# Mutations in an antibody Fv designed against ribosome-binding factor A

The target is ribosome-binding factor A from Gammaproteobacteria.

Target sequence: MPREFLRFQRVSRQLQRELAEIIQRDLRDPDVGFVTVSDVEVTKDLAVAKVFVSVLTTQEAEDKQSSVAALNRASNYIHGIVSKRMRMRMVPELRFFLDESIEQGIKMDALLKATNPDNEK

Starting Fv, numbered sequentially along each chain: VH: QITLKESGPTLVKPTQTLTLTCTFSGFSLSTARVAVSWIRQPPGKALEWLALIMWDGYILNNPSLKSRLTVTKDTSKNQVVLTMTNMDPVDTATYYCARLSYGVAFDYWGQGTLVTVSS VL: DIQMTQSPSSLSTSVGDRVTITCRASHSNVKLLAWYQQKPGKAPKLLIYEASKLQSGVASRFSGSGSGTDFTFTISSLQPEDVATYFCQQYNLVPLTFGQGTKLEIK

In silico complex, binder last:
């Protein structure tokens, strides 16, 4: 268990570094937009990597989902580059997702203000 | 070596339009996924982000200043231009241009140029 | 807008001391947070990005930690050249916003 955990963490950290670099330097599709990798979650069988991204844009959800869709369209291309750089036989399949954690926090904060309006000052 | 430098007038009268040019080298907005941003700092006060223009021409503005700001680029000259209308003495600040690499934040800054708005 | 509030606003301490500066975000789940050093008359210099990653060429005595709303910047052993104002900055959401700064001085 400790040995597998260390390998799992090492793969996840290395993958996050490589994916950030590839997105920065190797993708030309304008629909990708201005993105960065905020987290990578690898399944314990190392079959799938869930790649969470942040998108810098106006706060419209449609713009952010366009970026994610473009990344998923390019997932096989990105996977090929990662496999070469990491020199691994079995690089996880890449699936890209929007990191919505800040948006969820903003919605929760707004809900709490609606129940306690006296703290608006 | 990555460098940025701001140029333009150092004195502007109230109501006039300010135009500043950022000239940069060591990177291109046509070949890297980065942005060039304008940021100002009133004397003794916090930095305020104004706007940025991305490699593909997409622009983000500070909503509080959006109606006063125009940002353009000339990729062949490695220049980004800020235009800010209806200047007021409260707009007196040092104006910086800086490169944004989204995974890294503002990693390179110009030296800044002080713009004074007074009669 | 995500407001960034720094504490303390100023700090005076001795060479060799450990320095701690905090930054609080008005919204939870901030992850993309930077720390800058600014010396008088100079542009800011990036020290820390993504809350805890040290920028290339920056001394190892500087570090950052935290997530969500509460972030900490640390100088493990203050040096004379570290006299400056320090700012946090979030780059998660537009508008990009900076803390008001912490002025660090040596006694």

All structures and binding effects described here are predicted by computation, and none has been measured in a laboratory.

(1) Mutating H to W at light-chain position 27, in CDR-L1, is predicted to weaken binding to the target. The histidine rests against I106 on a target helix, whereas the tryptophan lies against I102. Heavy-chain R33 also gains a hydrogen bond to the backbone of target D29. The larger ring trades one hydrophobic partner for another and may fit this helix less well. The starting sequence remains the working design.

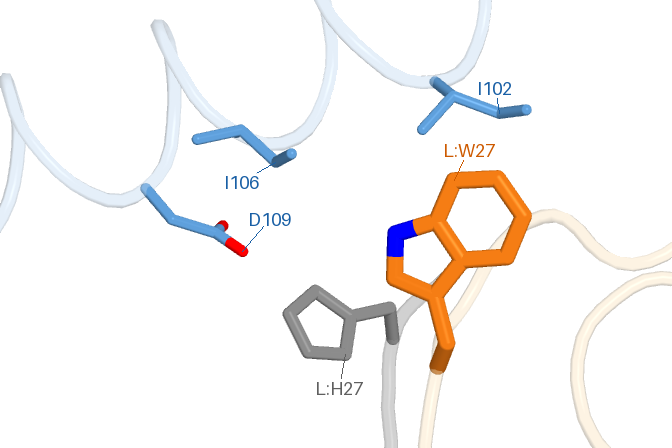
H to W at light-chain position 27 beside target I102, I106 and D109, with the old side chain gray, the new one orange and target residues blue. Dashes in these pictures mark polar contacts in a single prediction; the text follows the consensus of the predictions, so the two can differ.

(2) With R changed to E at heavy-chain position 33, in CDR-H1, predicted binding is far worse. The arginine hydrogen-bonds to the backbone of target I23, L27 and G33 and lies against Q24 and V32. The glutamate design has no reliably modelled complex and is dropped. A likely reason is that the shorter, negative side chain cannot donate hydrogen bonds to backbone carbonyls.

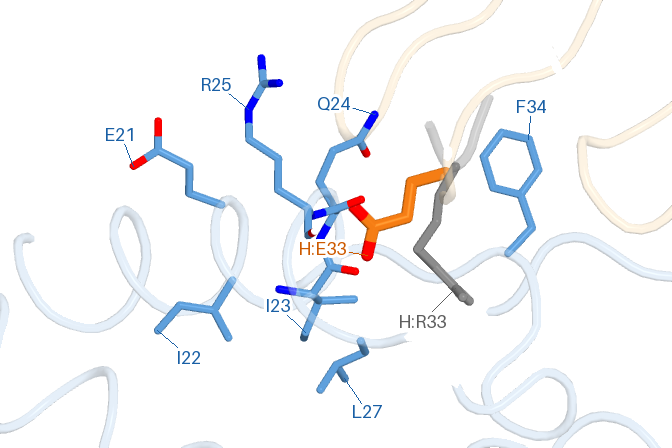
R to E at heavy-chain position 33, overlaid on the earlier pose near target E21, I23, Q24 and L27.

(3) Combining W to Y at heavy-chain position 55 with L to W at heavy-chain position 100 counts as a large loss for predicted binding. In the working design, W55 in CDR-H2 covers target G33 and F34, and L100 in CDR-H3 meets the same phenylalanine. Shrinking one side chain while enlarging the other may spoil the fit around it. The new binding geometry is uncertain, however, and this design alone cannot assign the loss to either mutation. Neither is kept.

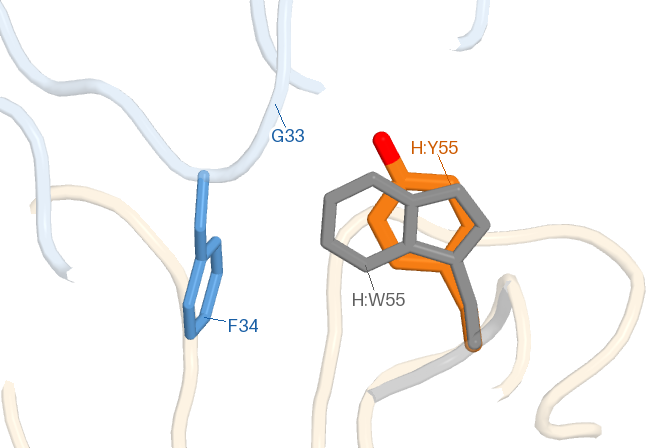
W to Y at heavy-chain position 55, overlaid on the earlier pose beside target G33 and F34.

(4) Mutating R to G at heavy-chain position 33 greatly weakens predicted binding and is not retained. The Fv can no longer be placed on the target with confidence. Glycine adds neither charge nor bulk, so the result suggests that losing the arginine's hydrogen bonds and packing is costly in itself.

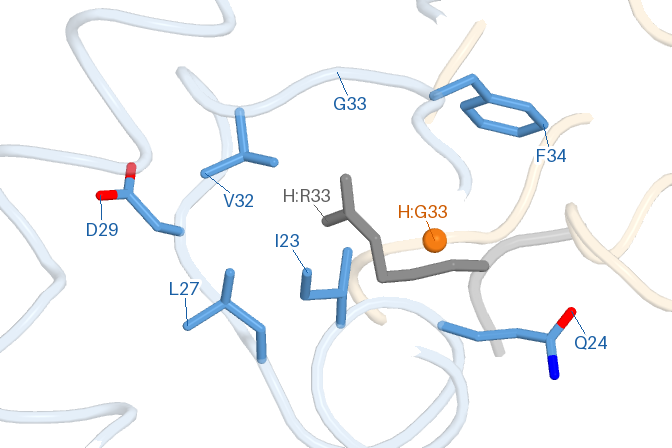
R to G at heavy-chain position 33, with target I23, Q24, L27, V32 and G33.

(5) With N changed to V at light-chain position 92, in CDR-L3, predicted binding is essentially unaffected. The asparagine packs against target I102, while the valine only grazes I102 and L56. Heavy-chain R33 gains a hydrogen bond to the backbone of target D29, and heavy-chain S101 loses its bond to target Q24. These shifts may offset each other, and the working design keeps its asparagine.

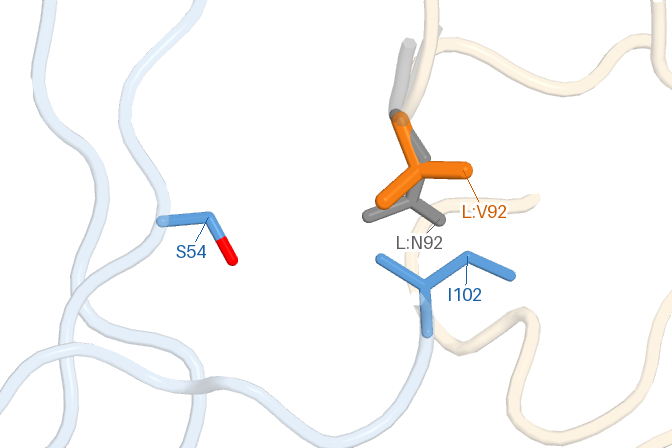
N to V at light-chain position 92, with target S54 and I102.

(6) R to L at heavy-chain position 33 rates as a severe setback for predicted binding. No dependable model of the complex emerges, and the arginine stays. Leucine offers hydrophobic bulk but no side-chain hydrogen bonds, which suggests that this stretch of target backbone needs a long polar donor.

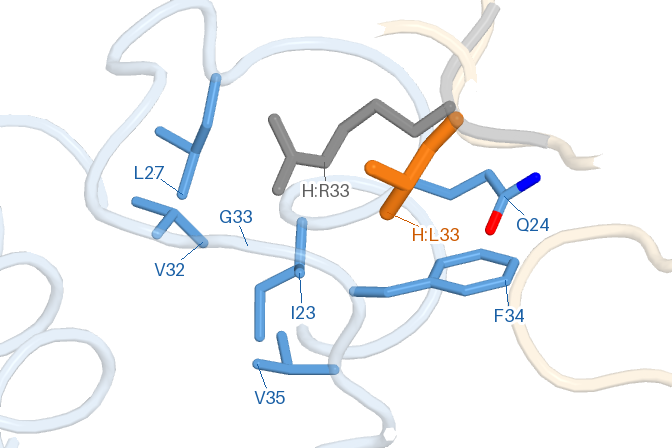
R to L at heavy-chain position 33, overlaid on the earlier pose near target I23, Q24, L27 and G33.

(7) Mutating L to A at heavy-chain position 60, in CDR-H2, weakens computed binding. The leucine lies along target loop residues L56, T57 and T58, whereas alanine makes no lasting contact, probably because it is too short. Heavy-chain Y58 gains a hydrogen bond to the backbone of target T58, while heavy-chain S101 loses its bond to target Q24. The leucine is retained.

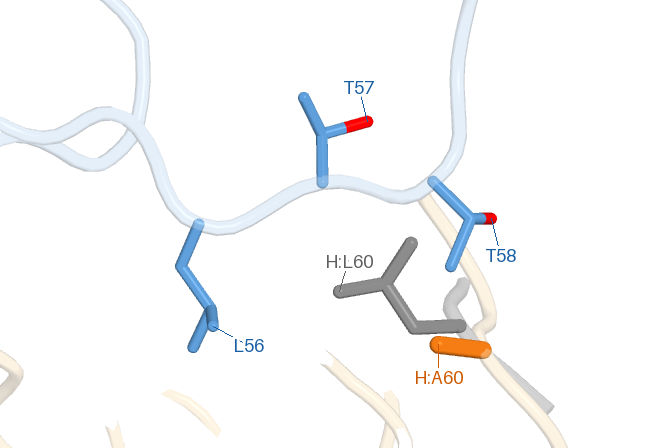
L to A at heavy-chain position 60, with target L56, T57 and T58.

(8) With H changed to Y at light-chain position 27, predicted binding is about the same. Tyrosine rests against target I106 just as histidine does. Taken with design 1, this suggests that a single aromatic ring suits the site better than tryptophan's fused rings. The working design is unchanged.

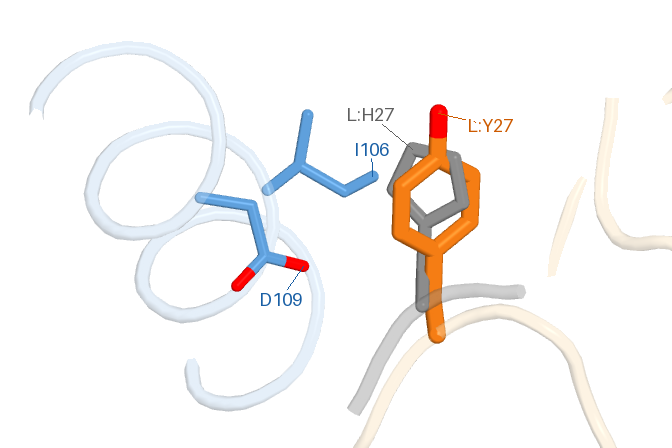
H to Y at light-chain position 27, with target I106 and D109.

(9) K to T at light-chain position 53, in CDR-L2, counts as a gain for predicted binding. The lysine has no persistent target contact, and the threonine only brushes target R17. Elsewhere, heavy-chain Y58 gains a hydrogen bond to target T58 and light-chain K31 settles against target S38 and D39, although heavy-chain R33 loses its bond to the backbone of target I23. The benefit may come from these shifts or from removing a positive charge near target R17. The mutation enters the working design.

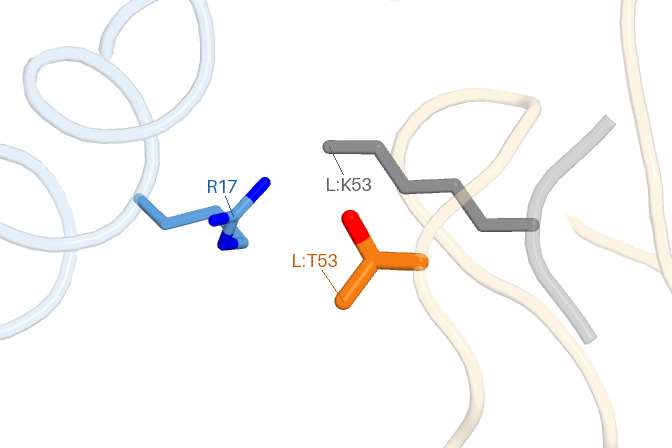
K to T at light-chain position 53, with target R17.

(10) Mutating L to W at heavy-chain position 100, now on its own, sharply weakens predicted binding. The leucine sits against target F34, and the tryptophan design has no trustworthy bound arrangement. The bulky indole probably crowds the space around that phenylalanine. This mutation could explain design 3 by itself, so the effect of tyrosine at heavy-chain position 55 remains unknown. The leucine stays.

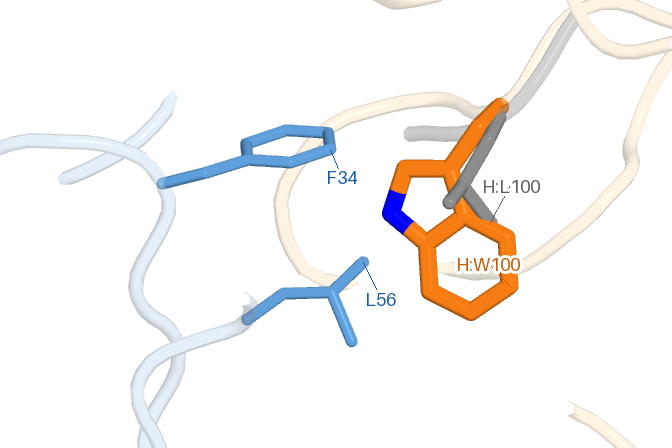
L to W at heavy-chain position 100, overlaid on the earlier pose beside target F34 and L56.

(11) With Y changed to P at heavy-chain position 58, in CDR-H2, predicted binding is better. The tyrosine hydrogen-bonds to target T57 and T58 and packs against T57, while proline makes only glancing contact with T58. Heavy-chain M54 now reaches target L56, and light-chain L93 loses contact with target I102. The contacts alone do not explain the improvement, though proline's constrained backbone may hold the loop in a favorable shape. The mutation is carried forward.

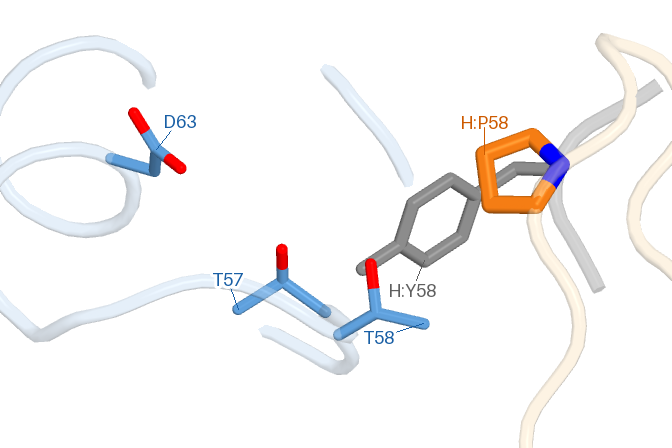
Y to P at heavy-chain position 58, with target T57, T58 and D63.

(12) N to L at light-chain position 92 amounts to a loss for predicted binding. Both side chains pack against target I102, but with leucine, light-chain N29 loses its own contact with that residue and heavy-chain Y102 loses a hydrogen bond to target S54. Because valine is tolerated in design 5, leucine's size or shape is a likelier cause than its hydrophobicity. The mutation is dropped.

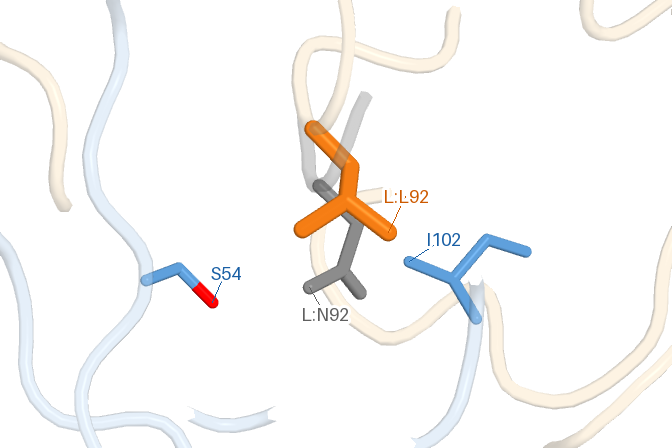
N to L at light-chain position 92, with target S54 and I102.

(13) Pairing R to G at heavy-chain position 33 with L to Y at heavy-chain position 60 greatly weakens modelled binding. In the working design, the arginine residue bonds to target Q24 through its own backbone and also bonds to the backbone of target G33, while the leucine lines target L56 to T58. The new complex is too uncertain to interpret. Given design 4, the glycine could account for the loss, leaving the tyrosine's effect unresolved. Neither mutation is kept.

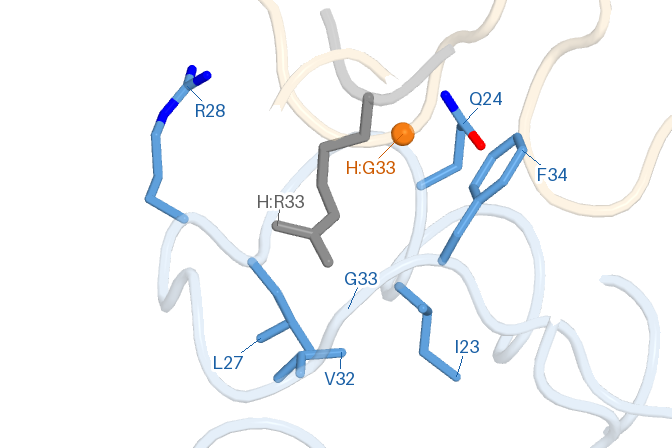
R to G at heavy-chain position 33, overlaid on the earlier pose near target Q24, L27, V32 and G33.

(14) With K changed to I at light-chain position 31, in CDR-L1, predicted binding is worse. The lysine forms salt bridges with target D39 and D99 and lies against S38 and D39. Isoleucine loses the salt bridges and only skims target S38 and D99. This acidic patch appears to favor a long, positively charged partner, and the lysine is retained.

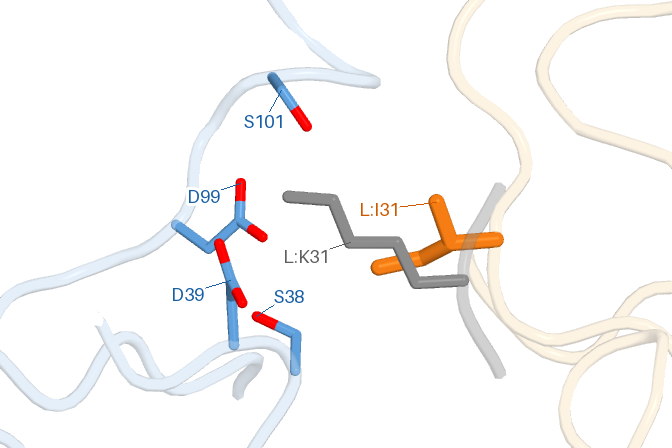
K to I at light-chain position 31, with target S38, D39, D99 and S101.

(15) S to H at heavy-chain position 101 together with Y to H at heavy-chain position 102, both in CDR-H3, rates as a large predicted loss for binding. H101 keeps the serine's hydrogen bond to target Q24 and adds packing there. The tyrosine spans target F34 to T36 and S54 to L56, with a hydrogen bond to S54. H102 keeps the first segment, bonds to the backbone of target V35 and T36 and reaches I23, but gives up the second segment. Light-chain L93 and L96 gain contacts with target E103 and L56, respectively, while light-chain N29 loses its backbone bond to target S101 and its contact with I102. Losing the tyrosine's reach across both strands is a plausible cause, but neither mutation is tested alone. Both are dropped.

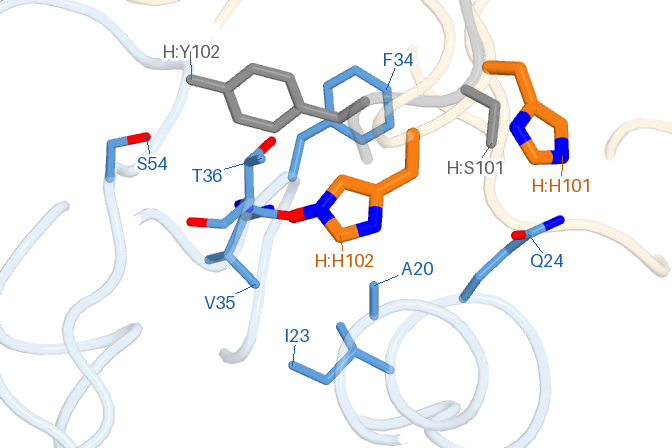
S to H at heavy-chain position 101 and Y to H at 102, with target I23, Q24, F34, V35, T36 and S54.

(16) Combining G to D at heavy-chain position 103, in CDR-H3, with S to K at light-chain position 28, in CDR-L1, strengthens predicted binding. The glycine only grazes target T36, whereas the aspartate packs against A20 and Q24 on a target helix. Nearby, heavy-chain S101 loses its hydrogen bond to target Q24. Light-chain position 28 stays peripheral, with serine brushing target I102 and G105 and lysine brushing only I102. The added helix contact may contribute, but the two mutations' effects cannot be separated. Both enter the working design.

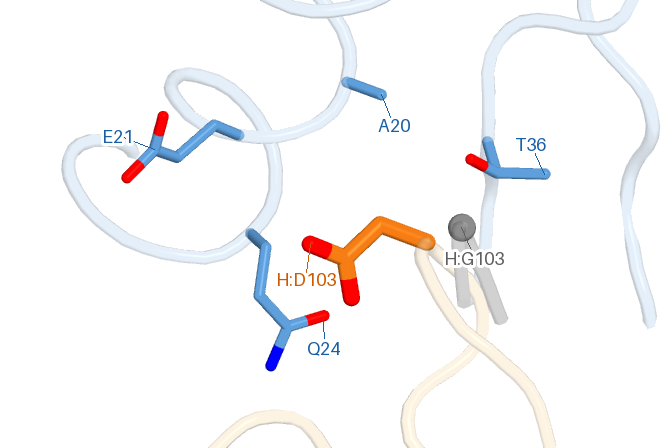
G to D at heavy-chain position 103, with target A20, E21, Q24 and T36.

Design 16 is the best of the series. It has a confidently modelled interface and is predicted to bind far better than the start. It carries K to T at light-chain position 53, S to K at light-chain position 28, Y to P at heavy-chain position 58 and G to D at heavy-chain position 103.

Final sequence: VH: QITLKESGPTLVKPTQTLTLTCTFSGFSLSTARVAVSWIRQPPGKALEWLALIMWDGPILNNPSLKSRLTVTKDTSKNQVVLTMTNMDPVDTATYYCARLSYDVAFDYWGQGTLVTVSS VL: DIQMTQSPSSLSTSVGDRVTITCRASHKNVKLLAWYQQKPGKAPKLLIYEASTLQSGVASRFSGSGSGTDFTFTISSLQPEDVATYFCQQYNLVPLTFGQGTKLEIK

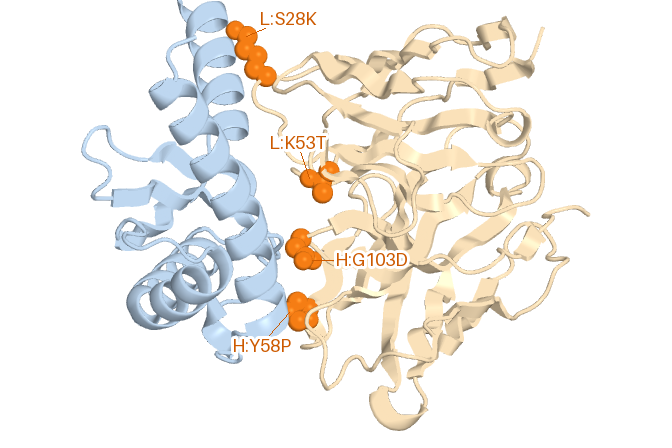
The final complex, with the target pale blue, the Fv pale orange and side chains that differ from the start as orange spheres.

The predictions favor a binder that surrounds target F34 with closely fitting hydrophobic and aromatic side chains, here heavy-chain A35, M54, W55, L100 and Y102, with the tyrosine also spanning the adjacent target strands. They favor arginine at heavy-chain position 33 to bond with the target backbone, leucine at heavy-chain position 60 to reach the target loop at L56 to T58, and lysine at light-chain position 31 to pair with target D39 and D99. Along the target helix bearing I102 and I106, moderate size is preferred: histidine or tyrosine at light-chain position 27, and asparagine or valine at light-chain position 92. Around this core, they favor light-chain T53, heavy-chain P58, and heavy-chain D103 paired with light-chain K28.

In the heavy chain, the predictions argue against replacing R33, enlarging L100 to tryptophan, trimming L60 to alanine or placing histidines at both 101 and 102. In the light chain, they argue against tryptophan at 27, leucine at 92 and exchanging the charge of K31 for a hydrophobic side chain.